Biochemist: The target is small ribosomal subunit protein bS20 from Azobacteroides pseudotrichonymphae genomovar. CFP2: MANHKSSIKRIRKSQIRRLRNKYYAKTARNAVKNIRGTADKVQAGVLYKKVSKMLDKLAKKNVIHNNKANNLKSKLALYVNSLN

The starting binder is a nanobody, numbered sequentially along its chain: EVKLVESGGGLVQPGGSLRLSCAASGFTSNIIPYAWYRQTPGKQRDLVADIPIDGNTGYGDSVKGRFTISRDNTKNTVYLQMNSLKPEDTAVYYCTAAYPGSSGSSGFSVSWGQGTQVTVSS

Structure prediction before any mutation:
């Protein structure tokens, strides 16, 4: 059956996309939590830059929605700016 | 630049209620996230409540169930309804907002209001 693997590939593509999106959303939430566990403003600022780039890359690849990335980045900006 | 002006602070008895308002003005072209922080002398600012772009509000553990954050995008105003006030809620309350910066390294700029004093005492 020439298209057997093509049929399996099509069915799993939708499932893989859903699982990938769930995994990366959890990764983004964990990154937010990690920064919020950092009380030093200089260290939090360094982590924020790294996490912001991660979120931008995920949004560019359509792994997370732009609104989700902006929501997380803005929450983290408020947190980092609140530190002394 | 977004400018923030808080109002509604004052002296209230334990168990009482206050409603804080924060009026935003400036170059705001989108729905932006807001937060309320509070600070007592000699301590770091504590998150009281936030209302992100997506509207999924969050609260600090010590105020959950007693305080409610909301916003009116037509008036560019964010509110903090504070019920069942306790002496430990005494602090200066600050409104803050994050908004896209044209050249910021974080991608967001942050503005703070001057703060409004809330005092809970019998």
């Amino acid at each position: 059956m020439a298209n057997h693997k093509s049929s399996i590939k099509r069915i799993r593509k939708s499932q893989i996309r859903r699982l990938r999106n769930k995994y990366y959303a959890k990764t983004a939430r964990n990154a937010v939590k990690n920064i919020r566990g950092t009380a030093d403003k200089v260290q939090a600022g360094v982590l924020y830059k790294k996490v912001s780039k991660m979120l931008d890359k995920l949004a560019k690849k359509n792994v997370i929605h732009n609104n989700k990335a902006n929501n997380l980045k803005s929450k983290l900006a408020l947190y980092v700016n609140s530190l002394n | 630049e977004v400018k923030l002006v808080e109002s509604g602070g004052g002296l209230v008895q334990p168990g009482g209620s206050l409603r804080l308002s924060c009026a935003a003005s400036g170059f705001t072209s989108n729905i932006i996230p807001y937060a309320w922080y509070r600070q007592t002398p000699g301590k770091q600012r504590d998150l009281v409540a936030d209302i992100p772009i997506d509207g999924n509000t969050g609260y600090g553990d010590s105020v959950k169930g007693r305080f409610t954050i909301s916003r009116d995008n037509t008036k560019n105003t964010v509110y903090l309804q504070m019920n069942s006030l306790k002496p430990e809620d005494t602090a200066v309350y600050y409104c803050t907002a994050a908004y896209p910066g044209s050249s910021g390294s974080s991608g967001f700029s942050v503005s703070w209001g001057q703060g409004t004093q809330v005092t809970v005492s019998s």

Where does it sit?

Structural biologist: Mainly on a helical face running from target Asn70 to Ser82, with polar residues and Lys75 beside hydrophobic Ala77 and Leu78. All structures and outcomes here are computed, not measured.

Biochemist: Would a V110W nanobody bind better than its parent, the best design so far?

Structural biologist: Probably not; it is predicted to be far worse. Val110 in CDR3 rests against target Ala77, Leu78 and Asn81. Tryptophan yields no reliable pose, perhaps because it fits poorly there.

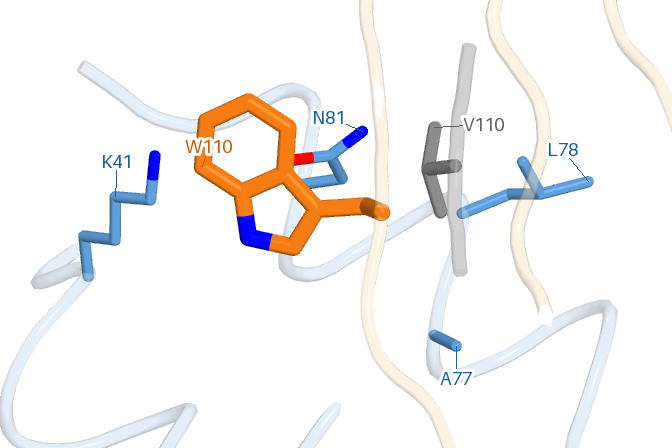
V110W near target Ala77, Leu78 and Asn81, with the old side chain gray, the new orange and target residues blue. Here and below, any dashes link polar atoms that lie close in one sampled model; the text counts only contacts that most of the models share.

Biochemist: How does I32N+I53W affect binding?

Structural biologist: Positively, by prediction, so this becomes the parent. In CDR1, Ile32 has no steady contact, whereas Asn32 hydrogen-bonds to target Asn71 and Ser74. In CDR2, Trp53 loses isoleucine's contacts with target Asn70 and Asn71. An amide plausibly suits this polar patch, but neither substitution is tested alone.

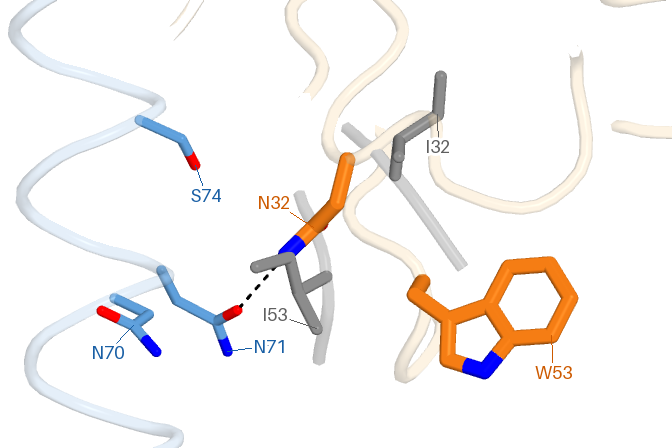
I32N+I53W beside target Asn70, Asn71 and Ser74.

Biochemist: Is F108M favourable or unfavourable?

Structural biologist: Unfavourable, as modelled. Phe108 in CDR3 spans target Lys73, Ser74 and Ala77, while methionine keeps only Ala77. A flat ring probably covers this surface better.

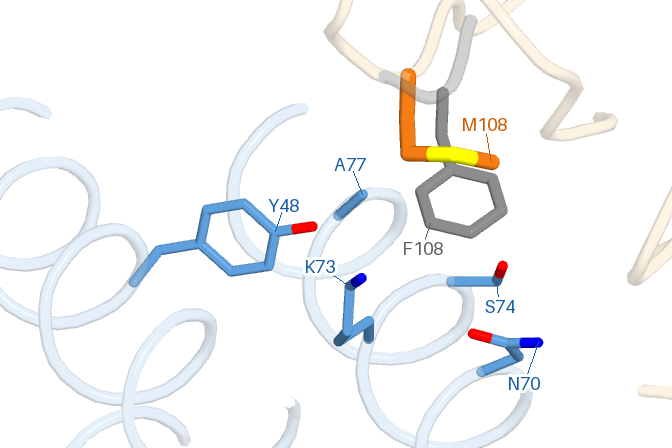
F108M beside target Lys73, Ser74 and Ala77.

Biochemist: Would A97I+V110T beat the parent?

Structural biologist: It is predicted to fall far short. In CDR3, Ala97 grazes target Leu78, and Val110 meets Leu78 and Asn81. The variant cannot be placed confidently; added bulk or added polarity could be responsible.

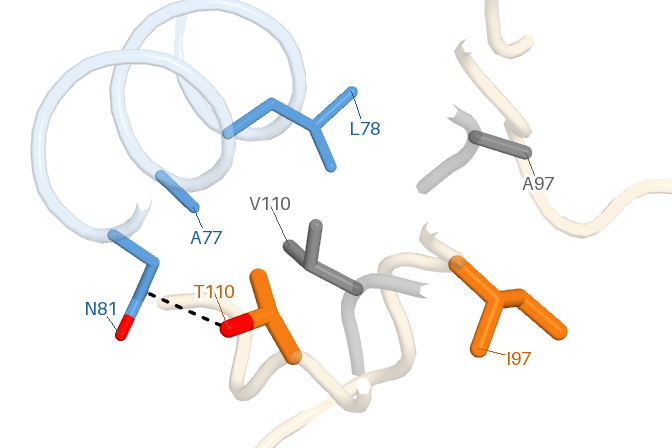
A97I+V110T near target Ala77, Leu78 and Asn81.

Biochemist: What is the impact of P33M?

Structural biologist: A predicted gain, which is carried forward. Pro33 in CDR1 touches target Ser74 and Leu78; methionine also reaches Asn71 and Lys75, apparently laying its flexible chain along the helix. Binder Asn32 gains a hydrogen bond to the backbone of target Asn70.

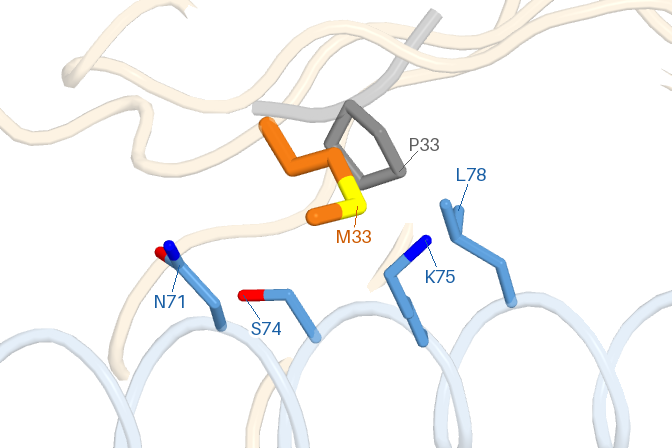
P33M beside target Asn71, Ser74, Lys75 and Leu78.

Biochemist: Does F108Y help or hurt?

Structural biologist: Neither, by prediction, so phenylalanine stays. Both rings lie against target Lys73 and Ser74. Tyrosine replaces packing against target Asn70 with a hydrogen bond, seemingly an even trade.

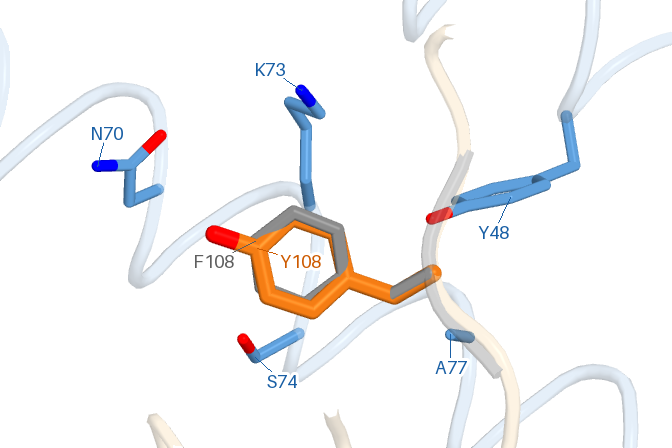
F108Y beside target Asn70, Lys73 and Ser74.

Biochemist: If built, would M33R outperform the parent?

Structural biologist: Probably not; they are predicted to tie, and methionine stays. Arginine still lies along target Ser74, Lys75 and Leu78, and hydrogen-bonds to Ser74 and the Asn71 backbone. Binder Asn32, however, loses its bonds to target Asn70 and Asn71, possibly cancelling the benefit.

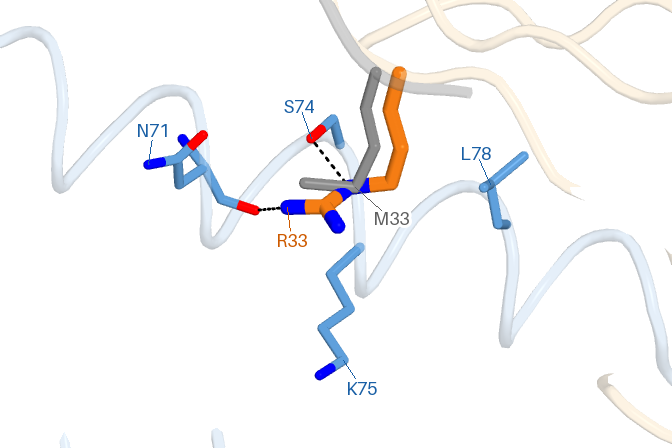
M33R beside target Asn71, Ser74, Lys75 and Leu78.

Biochemist: How would you describe the effect of A35L+D50E?

Structural biologist: Strongly negative, as computed. Leu35 in CDR1 presses on target Leu78, which alanine only brushes, and Glu50 in CDR2 retains aspartate's salt bridge to target Lys75. These contacts don't explain the loss, though longer side chains might crowd the interface.

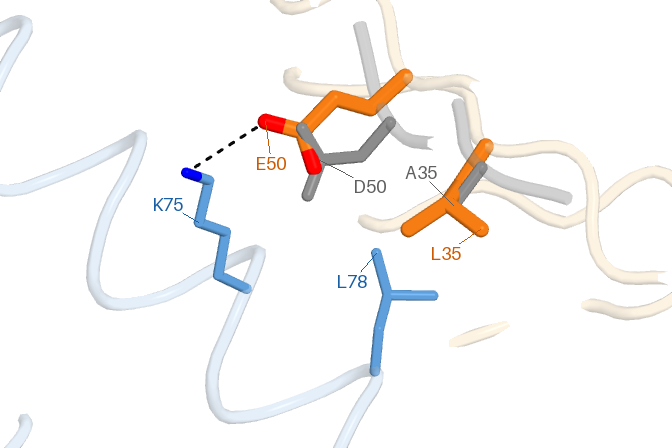
A35L+D50E beside target Lys75 and Leu78.

Biochemist: Is G107Y favourable or unfavourable?

Structural biologist: Neither; it is modelled as neutral and isn't kept. Gly107 in CDR3 skims target Tyr48 and Ser52. Tyrosine settles against both, plus Lys49 and Lys53, so more contact need not mean improvement.

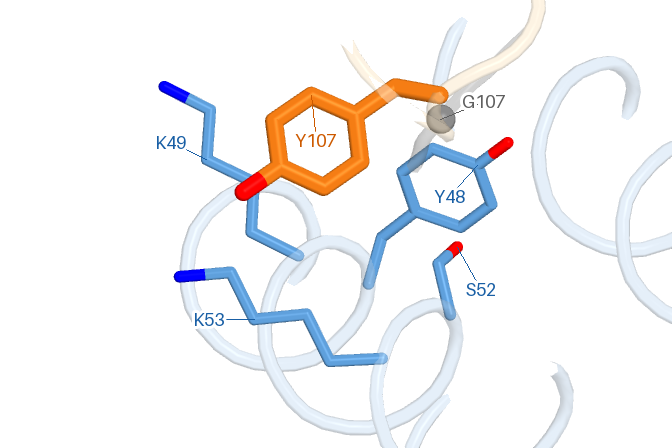
G107Y beside target Tyr48, Lys49, Ser52 and Lys53.

Biochemist: Would S106N+V110L bind better than the parent?

Structural biologist: No, it is expected to be much worse. In CDR3, Asn106 keeps serine's hydrogen bond to target Asp56 but loses Ser52, Lys53 and Lys73. Leu110 touches the same residues as valine, while binder Phe108 loses its backbone bond to target Tyr48. Either substitution might displace the loop.

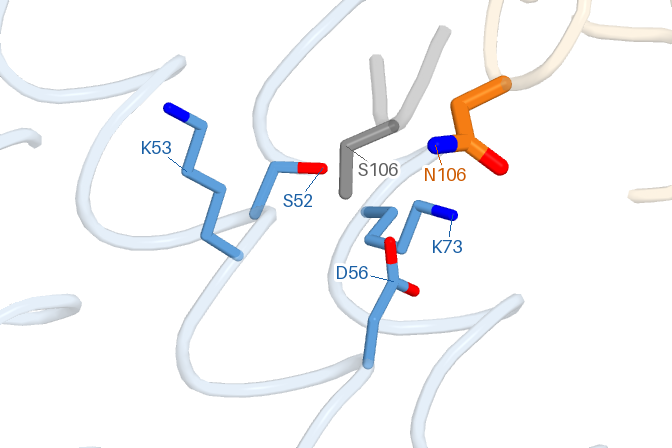
S106N beside target Ser52, Lys53, Asp56 and Lys73.

Biochemist: What does A98Y+F108M do to binding?

Structural biologist: It weakens predicted binding greatly. Ala98 in CDR3 sits against target Ser74 and Leu78; tyrosine meets Ala77, Leu78 and Asn81. Met108 loses the ring's contact with target Asn70, and binder Asn32 loses its bond there. Since F108M alone hurts an earlier parent, tyrosine cannot take all the blame.

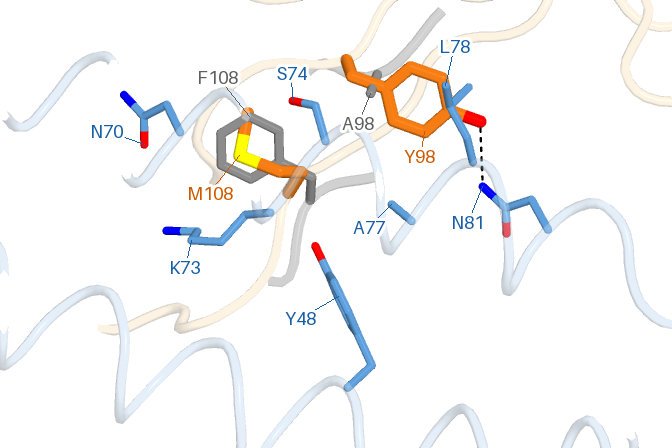
A98Y+F108M beside target Asn70, Ser74, Ala77, Leu78 and Asn81.

Biochemist: Does W53K+P100K help or hurt?

Structural biologist: It is predicted to help, and becomes the parent. Neither residue at binder position 53 makes steady contact. In CDR3, Pro100 makes none either, while Lys100 approaches target Lys73, which should repel it. The contacts leave this gain unexplained.

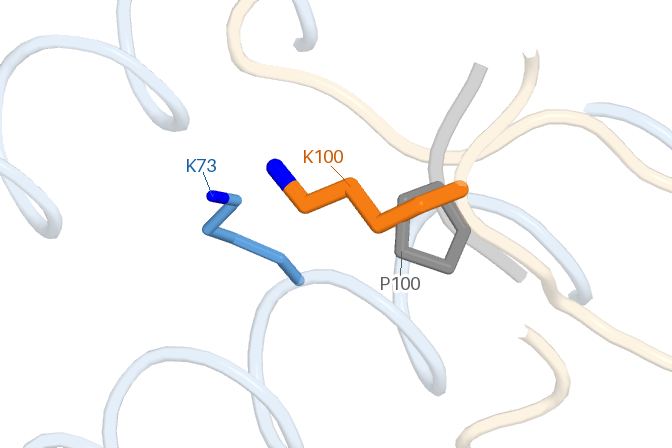
P100K near target Lys73.

Biochemist: Would P52Y+A97Y beat that parent?

Structural biologist: Probably not; its computed binding is weaker. Pro52 in CDR2 touches target Asn71, and tyrosine adds Lys75, but binder Met33 loses Asn71, perhaps nudged aside. Tyr97, like alanine, only grazes target Leu78. The trial cannot separate their effects.

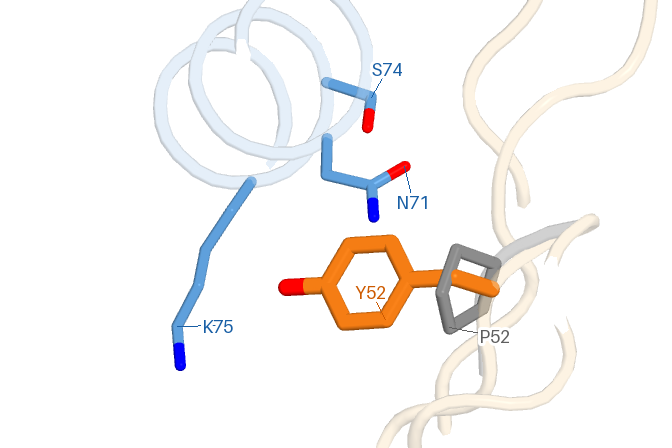
P52Y beside target Asn71, Ser74 and Lys75.

Biochemist: What is the impact of D54T+S106G?

Structural biologist: Negligible, by prediction, so the parent stands. Thr54 in CDR2 preserves aspartate's hydrogen bond to target Asn71 and adds contact with Asn67. Gly106 gives up serine's bonds to target Asp56 and Lys73. Either those matter little or the substitutions offset each other.

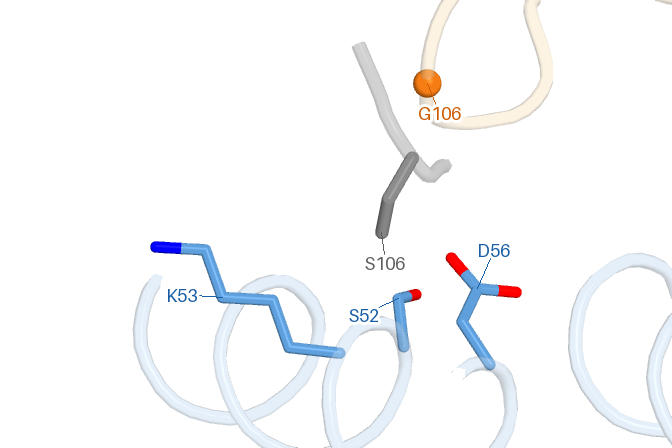
S106G near target Ser52, Lys53 and Asp56.

Biochemist: On this parent, is F108Y favourable or unfavourable?

Structural biologist: It is again modelled as neutral and isn't kept. Either residue contacts target Asn70, Lys73 and Ser74 and bonds through its backbone to Tyr48, suggesting the hydroxyl adds little.

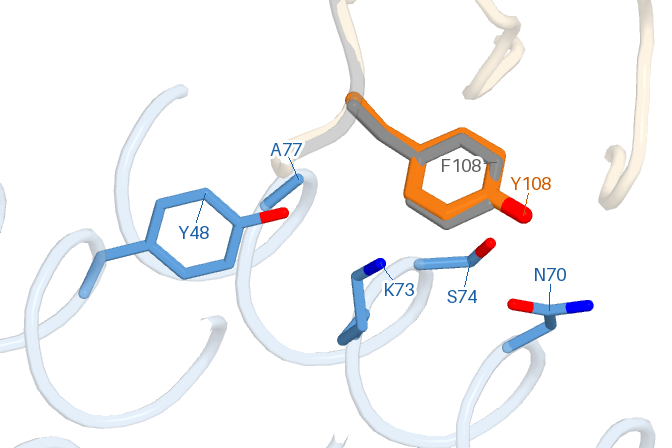
F108Y beside target Tyr48, Asn70, Lys73 and Ser74.

Biochemist: Would S106T outperform the parent?

Structural biologist: Probably not; the predictions are level, and serine stays. Threonine retains the backbone bond to target Lys73 but loses the bond to Asp56, which therefore looks dispensable.

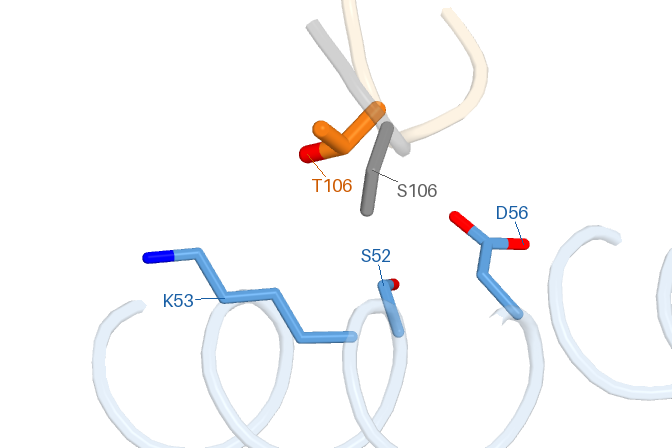
S106T near target Ser52, Lys53 and Asp56.

Biochemist: How does M33Y+V110Q affect binding?

Structural biologist: Very negatively, as predicted. Binder Met33 and Val110 both lean on target Leu78, and the variant has no dependable pose. A rigid ring at 33 or a longer, polar chain at 110 could spoil that fit.

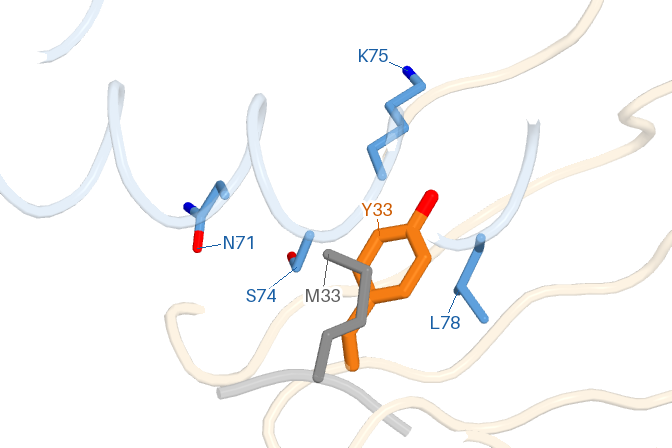
M33Y near target Asn71, Ser74, Lys75 and Leu78.

Biochemist: Which design is best overall?

Structural biologist: The one carrying I32N+P33M+I53K+P100K, predicted to bind far better than the start, with a confidently modelled interface: EVKLVESGGGLVQPGGSLRLSCAASGFTSNINMYAWYRQTPGKQRDLVADIPKDGNTGYGDSVKGRFTISRDNTKNTVYLQMNSLKPEDTAVYYCTAAYKGSSGSSGFSVSWGQGTQVTVSS

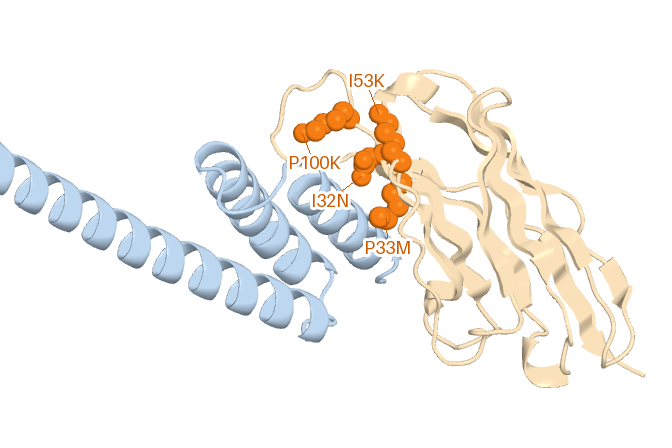
The final complex, with the target pale blue, the binder pale orange and side chains differing from the start as orange spheres.

Biochemist: So what does this target want from a binder?

Structural biologist: The predictions favour hydrogen-bonding partners around target Asn70 and Asn71, supplied by binder Asn32 and Asp54, and a long, flexible side chain at binder position 33, methionine or arginine. They favour an aromatic ring at binder 108, over target Lys73 and Ser74. The best design also pairs Asp50 with target Lys75 and keeps compact Ala98 and Val110 against target Leu78. Its Lys53 and Lys100 are supported only as a pair, while its positions 106 and 107 tolerate some change.

The predictions argue against methionine at 108 and suggest caution with extra bulk at binder 35, 50, 52, 97 and 98, although those are only changed in pairs. Above all, they favour keeping Val110: every variant replacing it fares far worse, though only V110W isolates that position.